# Nanobody recognition of a bacterial nucleotidyl transferase domain

The surface covered by the binder spans strands, neighbouring loops and a helical region of a bacterial polymerase nucleotidyl transferase domain-containing protein. It mixes acidic side chains with aromatic and aliphatic ones.

Target sequence: MPVRSLNSSVLKWPDEKSVVNSLKEWVEEIAKSQRDIKKVGYFGSYSRGDWGVGSDLDVIIVMKNTAIPFDKRSEKWDLSKIPVPVDLLIYTEDEIEKMKNSNAKFYKIVEEEIKWIYP

Starting nanobody (VHH): QVQLVESGGGLVQAGGSLRLSCAASGSEFRLRSMGWYRQAPGKQREVVATSTLGGSTFYADSVKGRFTISRDNDKNTVDLQMNNLKPEDTADYYCRAKEHVPGFLKVDYWGQGTQVTVSS

Computed backbone of the complex, before any changes:
Amino acid sequence: MPVRSLNSSVLKWPDEKSVVNSLKEWVEEIAKSQRDIKKVGYFGSYSRGDWGVGSDLDVIIVMKNTAIPFDKRSEKWDLSKIPVPVDLLIYTEDEIEKMKNSNAKFYKIVEEEIKWIYP
Amino acid sequence: QVQLVESGGGLVQAGGSLRLSCAASGSEFRLRSMGWYRQAPGKQREVVATSTLGGSTFYADSVKGRFTISRDNDKNTVDLQMNNLKPEDTADYYCRAKEHVPGFLKVDYWGQGTQVTVSS
């Protein structure tokens, strides 16, 4: 049985507009104290338009630099304002350039899908 | 290729606890976002908790303060500690891995699930 009919078939999962507005508000907050942020964008199912129940928001932040290891970069950031799970990836400009120059498969996907919403 | 094997489900009385574990195969576990989802009979699959590559966590409102997701990149596992279980937590629980690869369509991997039944 499709479970969409149980109680709130209209509002099962936040749509792209709602999620992107929340992302923009969140970025405005963190950019006040994080001057090294250069770009913020989203990719994946929300960018492609094929999101559904359970979809997360795939977010990339590009920073000028950071000394924090990749797998620890987002630990201090409060993402609770965004109404879906967030898959937050934080790269430096140098790291992005290296992915581009090495023809990394991930970079190609991001380049095709990314929607930059900051600055 | 990613294979996910869940364990730890079972029958428990309300107020009890269970710990679910998901073992993930593959050499690039650190490049995956992991999560736990659940589906009760006749209901839509819903997110329970996620752990992203950067260490961020997300919890559904219905489980906040009761459930804890934890990740061990050395053991390639993601666990869900479920405390103060309620009958409404009864569901099949699924481990999900999201992998960032070219080919982008349907990059999610799901386990076969483990059943949790909470009796009143």

All structures here are modelled, and every effect on binding is a prediction drawn from them. Numbering is sequential along each chain, without an antibody scheme. Edits always concern the nanobody and are made to the working design, the best so far. Initially this is the starting sequence, which has no reliable placement on the target.

## The three binding loops

The first design carries Ser33→Gly + Gly54→Arg, in CDR1 and CDR2, where neither original residue has known partners. Predicted engagement falls relative to the working design. The variant is not reliably placed either, so contacts cannot explain the decline.

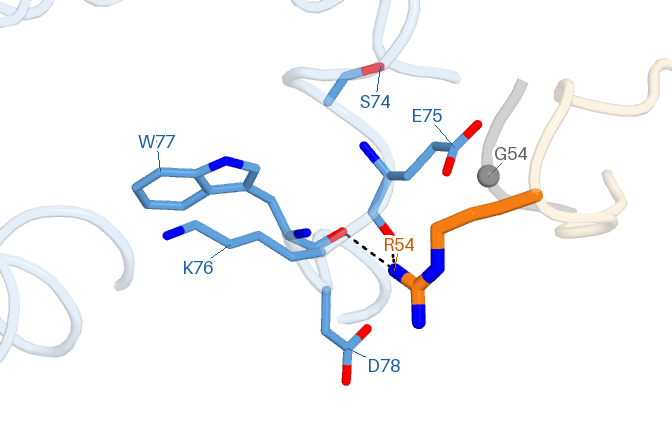
Gly54→Arg near target Ser74, Glu75 and Asp78, with the old side chain gray, the new one orange and target residues blue. These views use one predicted model apiece and draw its polar contacts as dashes; a bond that most other predictions lack is treated as absent in the text.

His100→Pro + Pro102→Gly moves a proline within CDR3, whose contacts are undefined. The modelled interface becomes neither stronger nor weaker. Although the edits redistribute backbone rigidity, no dependable pose emerges.

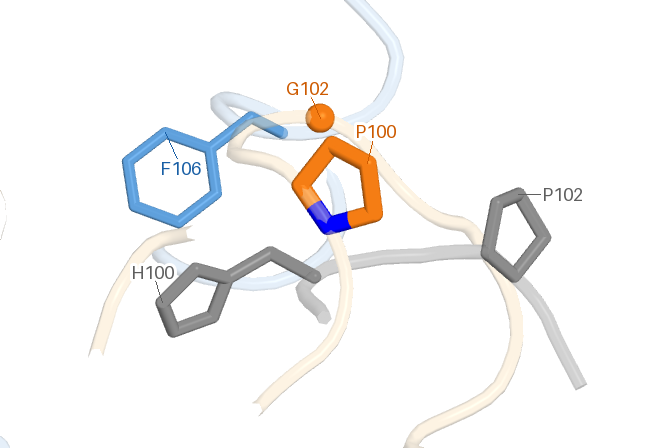
His100→Pro + Pro102→Gly near target Phe106.

Gly54→Leu + Pro102→Tyr enlarges residues in CDR2 and CDR3 that have no assigned partners. The predicted affinity trails that of the working design. Both edits add hydrophobic surface, but where it would lie is uncertain.

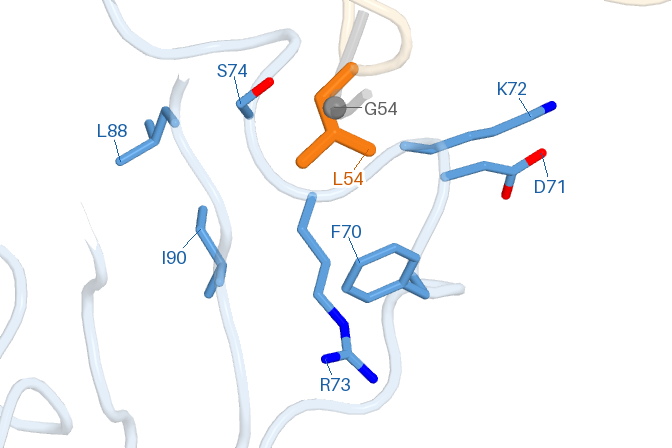
Gly54→Leu near target Asp71, Ser74 and Leu88.

Ser33→Thr + Leu53→Arg adds a methyl group in CDR1 and a charge in CDR2, again without established contacts. Computed engagement is comparable to the working design, and the binding mode stays unresolved.

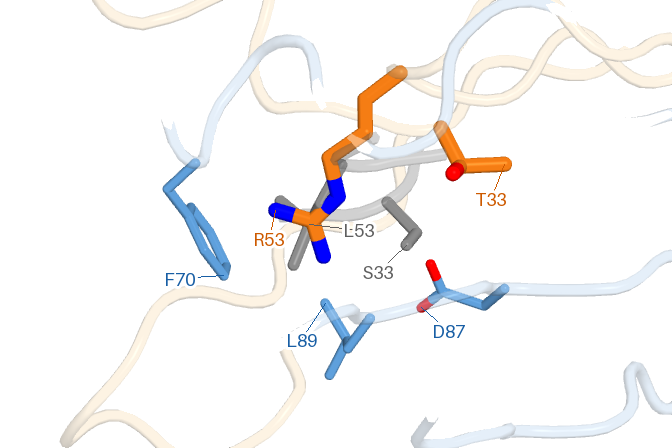
Leu53→Arg + Ser33→Thr near target Phe70, Asp87 and Leu89.

Lys98→Arg + Phe104→Leu alters CDR3 side chains whose partners are unknown. The interface is expected to remain about as strong. Positive charge and hydrophobicity are retained, and the placement is still doubtful.

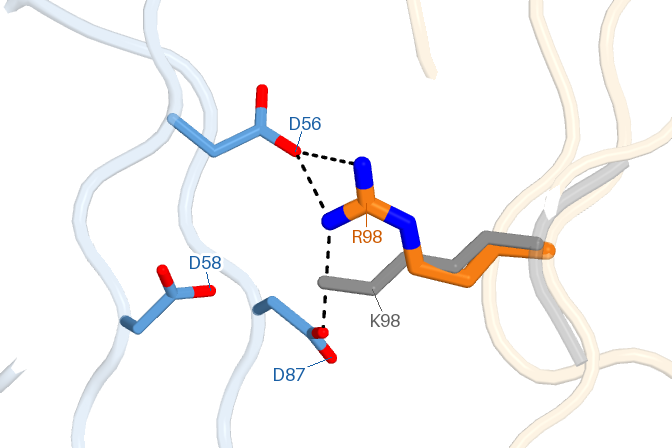
Lys98→Arg near target Asp56, Asp58 and Asp87.

Phe58→Leu + Gly103→Val removes a ring from CDR2 and restricts the CDR3 backbone, at positions with no defined contacts. Predicted affinity is lower than the working design's, with no trustworthy pose to show why.

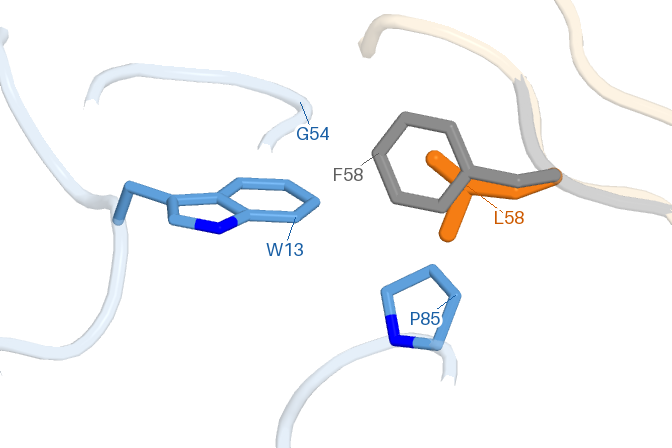
Phe58→Leu near target Trp13 and Pro85.

Ser33→Arg + Val101→Tyr puts large side chains in CDR1 and CDR3, replacing smaller ones without known partners. Modelled engagement is reduced, and the cause is again structurally unresolved. None of the edits so far is carried forward.

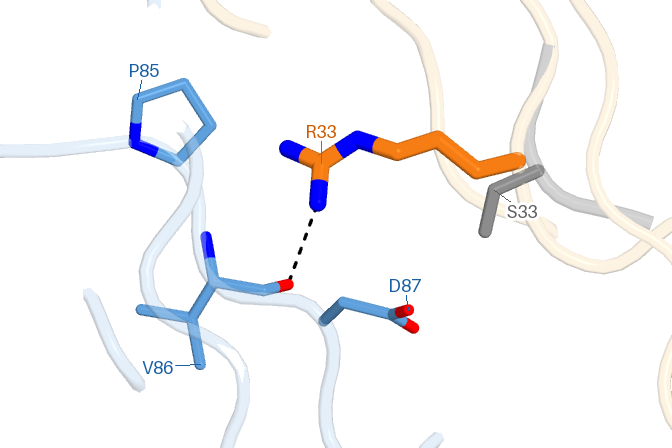
Ser33→Arg near target Pro85, Val86 and Asp87.

Leu53→Ile + Pro102→Gly changes side-chain branching in CDR2 and frees the CDR3 backbone, both still without defined contacts. The predicted interface becomes far stronger, and this becomes the working design. The nanobody now adopts a credible pose, with Ile53 against target Phe70 and Asp71, and Gly102 grazing target Met99 and Phe106. Isoleucine may fit the aromatic surface better while glycine lets CDR3 settle. Pro102→Gly brought no gain alongside His100→Pro, however, and neither edit is tested alone.

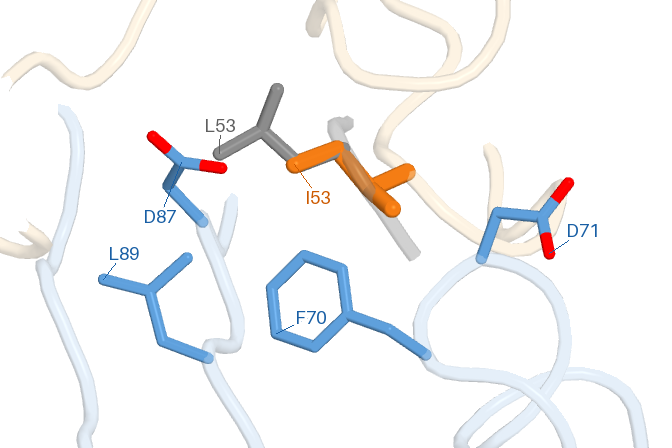
Leu53→Ile near target Phe70, Asp71, Asp87 and Leu89.

## The aspartate cluster

Arg96→Tyr + Lys98→Met neutralises two CDR3 residues. Arg96 forms a salt bridge with target Asp56, while Lys98 pairs with target Asp56, Asp58 and Asp87. The predicted affinity falls far below the working design's, and the pose is no longer reliable. Covering clustered carboxylates without compensating charge is probably costly, although each edit's share is unknown.

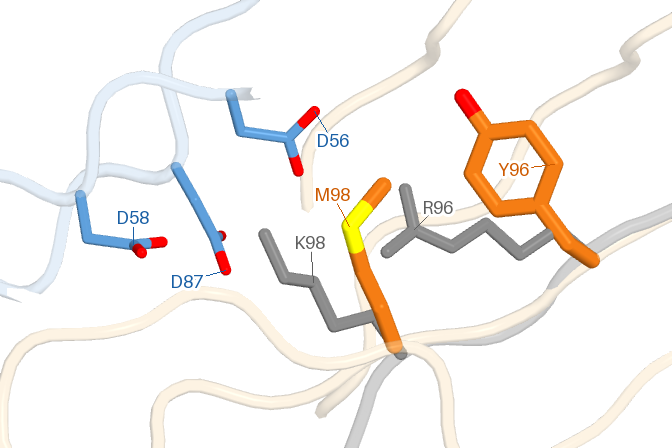
Lys98→Met + Arg96→Tyr laid onto the earlier pose, near target Asp56, Asp58 and Asp87.

In Gly54→Ile + Lys106→Arg, the CDR2 glycine lightly touches target Asp71, Lys72, Ser74 and Glu75, and the CDR3 lysine forms a salt bridge with target Asp58. Computed engagement drops sharply and the placement dissolves. Arginine preserves the charge but alters its geometry. Isoleucine may crowd the target loop, consistent with the declines in both earlier designs that replaced Gly54.

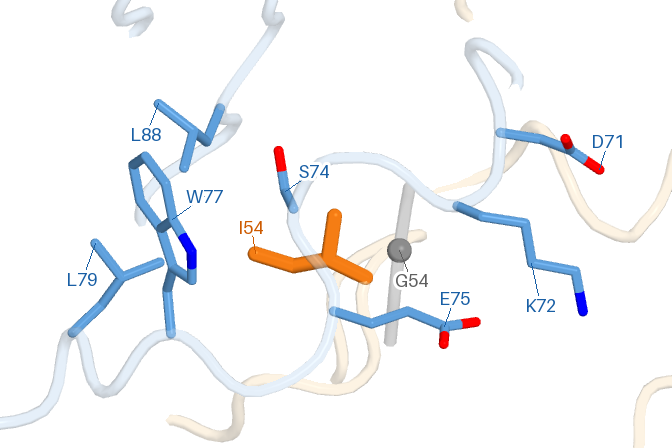
Gly54→Ile near target Asp71, Lys72, Ser74 and Glu75.

## The hydrophobic patch and flanking loops

Leu31→Val + Phe104→Trp changes the CDR1 leucine resting on target Phe70 and the CDR3 ring lodged among target Phe43, Ile60, Met99, Tyr107 and Val110. The modelled interface becomes much weaker, with no dependable pose. Tryptophan may overfill this patch between strands and helix, or valine may fall short of its partner.

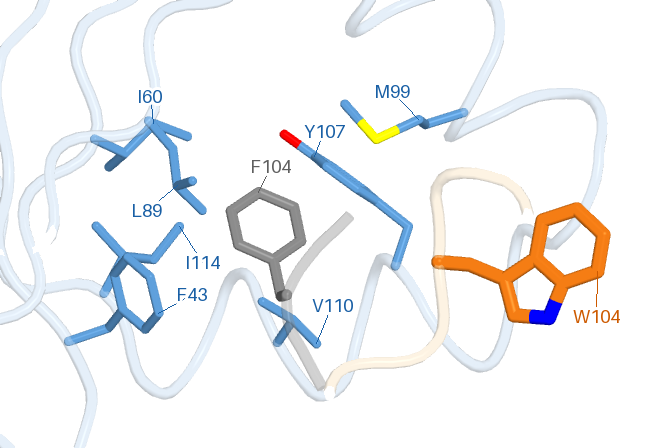
Phe104→Trp laid onto the earlier pose, near target Phe43, Ile60, Met99 and Val110.

Arg30→Glu + Thr50→Asp replaces a CDR1 arginine paired with target Asp71 and a CDR2 threonine lying against target Pro85. Expected affinity trails the working design by a wide margin, and the pose becomes uncertain. Glutamate plausibly turns attraction into repulsion, while aspartate would put a charge against a nonpolar ring.

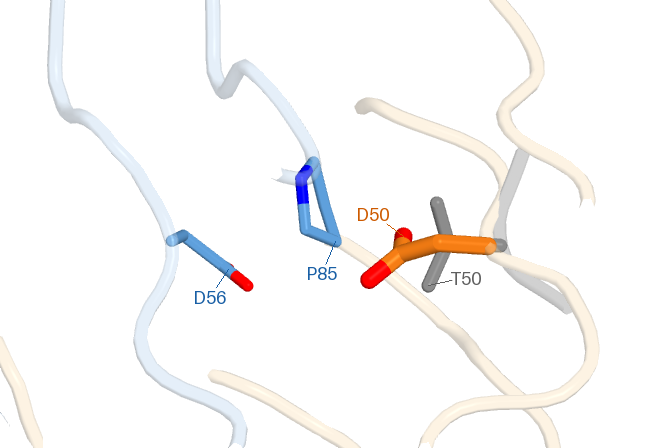
Thr50→Asp near target Asp56 and Pro85.

Phe58→Leu + Gly102→Met alters the ring covering target Val84 and Pro85, and the glycine brushing target Met99 and Phe106. Predicted engagement is greatly reduced, leaving no reliable placement. Aromatic rings stack well on proline, and leucine at 58 also featured in an earlier decline. Methionine could equally hinder the CDR3 turn.

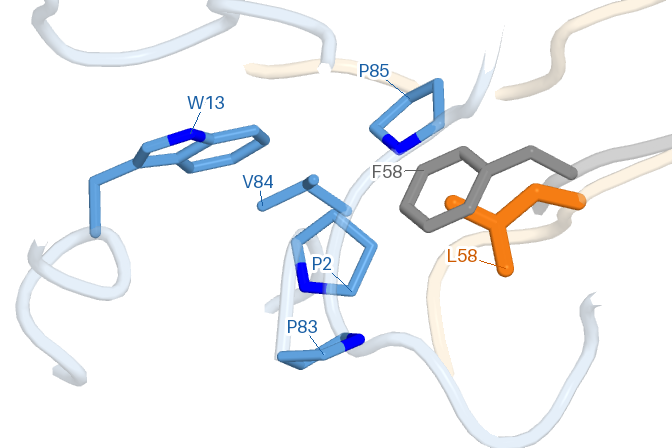
Phe58→Leu near target Trp13, Val84 and Pro85.

Thr50→Lys + Lys106→Arg revisits the contacts with target Pro85 and Asp58, respectively. The interface is predicted to become far weaker, and its geometry is unresolved. Both charges tried at 50 accompany large losses, suggesting that a small neutral residue suits this site. Arginine at 106 also appears in two such losses, so the causes remain entangled.

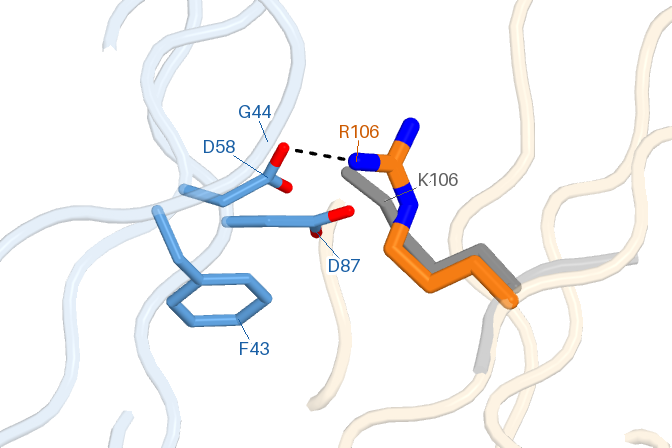
Lys106→Arg near target Phe43, Asp58 and Asp87.

## The strand surface

Ser56→Ile + His100→Phe replaces a CDR2 serine that only skims target Ser74, Trp77 and Leu79, and a CDR3 histidine that hydrogen-bonds to target Asp87 and touches Leu89. The predicted affinity exceeds that of the working design, and both edits are kept. Ile56 nestles against target Ser74, Leu79 and Leu88, while Phe100 meets target Phe43, Asp87 and Leu89. Binder Thr52 also gains contact with target Asp87. Added hydrophobic burial apparently outweighs the lost hydrogen bond.

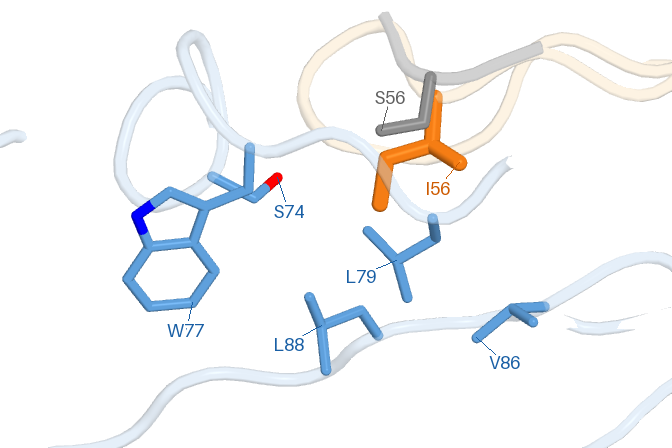
Ser56→Ile near target Ser74, Leu79 and Leu88.

Arg30→Asp + Phe100→Trp changes the partner of target Asp71 and the ring over target Phe43, Asp87 and Leu89. Modelled engagement falls steeply, and the nanobody can no longer be placed with confidence. This second acid at 30 is consistent with repulsion from target Asp71, though tryptophan may also be too large for its site.

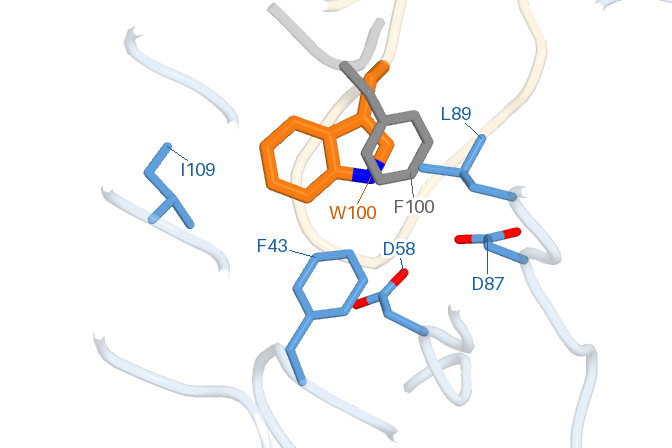
Phe100→Trp near target Phe43, Asp87 and Leu89.

Thr52→Ser + Phe104→Leu trims two side chains. Thr52, in CDR2, hydrogen-bonds to the backbone of target Val86 and touches Asp87, while Phe104 occupies the patch around target Phe43, Ile60 and Val110. The computed interface becomes stronger, and both edits are adopted. Ser52 keeps the hydrogen bond without the Asp87 contact, and Leu104 lies against target Phe43, Phe106 and Ile109. Smaller side chains may seat more easily, but the credit cannot be divided. Leucine at 104 gave no gain earlier, with Lys98→Arg and no settled pose, so context may matter.

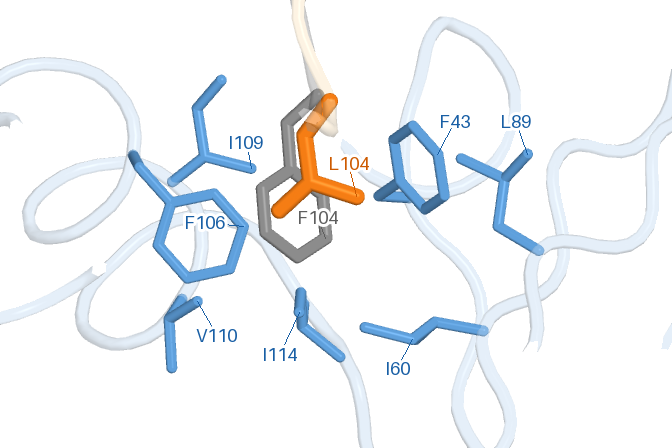
Phe104→Leu near target Phe43, Phe106 and Ile109.

## The assembled interface

The best design combines Thr52→Ser + Leu53→Ile + Ser56→Ile + His100→Phe + Pro102→Gly + Phe104→Leu. It has a confidently modelled interface and is predicted to bind far better than the starting nanobody.

Its sequence: QVQLVESGGGLVQAGGSLRLSCAASGSEFRLRSMGWYRQAPGKQREVVATSSIGGITFYADSVKGRFTISRDNDKNTVDLQMNNLKPEDTADYYCRAKEFVGGLLKVDYWGQGTQVTVSS

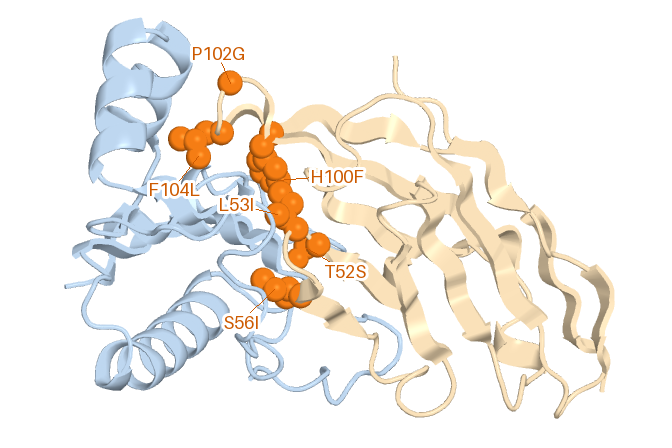
The whole complex, with the target pale blue, the binder pale orange and side chains that differ from the start as orange spheres.

The predictions favor positive charge at the target's aspartate cluster, with binder Lys98 bridging to Asp56 and Asp87, and binder Lys106 to Asp56 and Asp58. They also favor moderately sized hydrophobic residues: phenylalanine at 100 over target Phe43 and Leu89, leucine at 104 against target Phe106 and Ile109, isoleucine at 53 against target Phe70, isoleucine at 56 against target Leu79 and Leu88, and phenylalanine at 58 over target Val84 and Pro85.

Small residues complete the modelled fit. Binder Ser33 and Ser52 hydrogen-bond to target Asp87 and the Val86 backbone, respectively, Thr50 rests on target Pro85, Gly54 forms a backbone hydrogen bond with target Asp71, and Gly102 probably keeps CDR3 pliable.

Since every edit came in a pair, the cautions are inferences. The predictions argue against neutralising binder positions 96 and 98 together, replacing Arg30 with an acid, placing charge at 50 or arginine at 106, enlarging Gly54 or Gly102, shrinking Phe58, and introducing tryptophan at 100 or 104.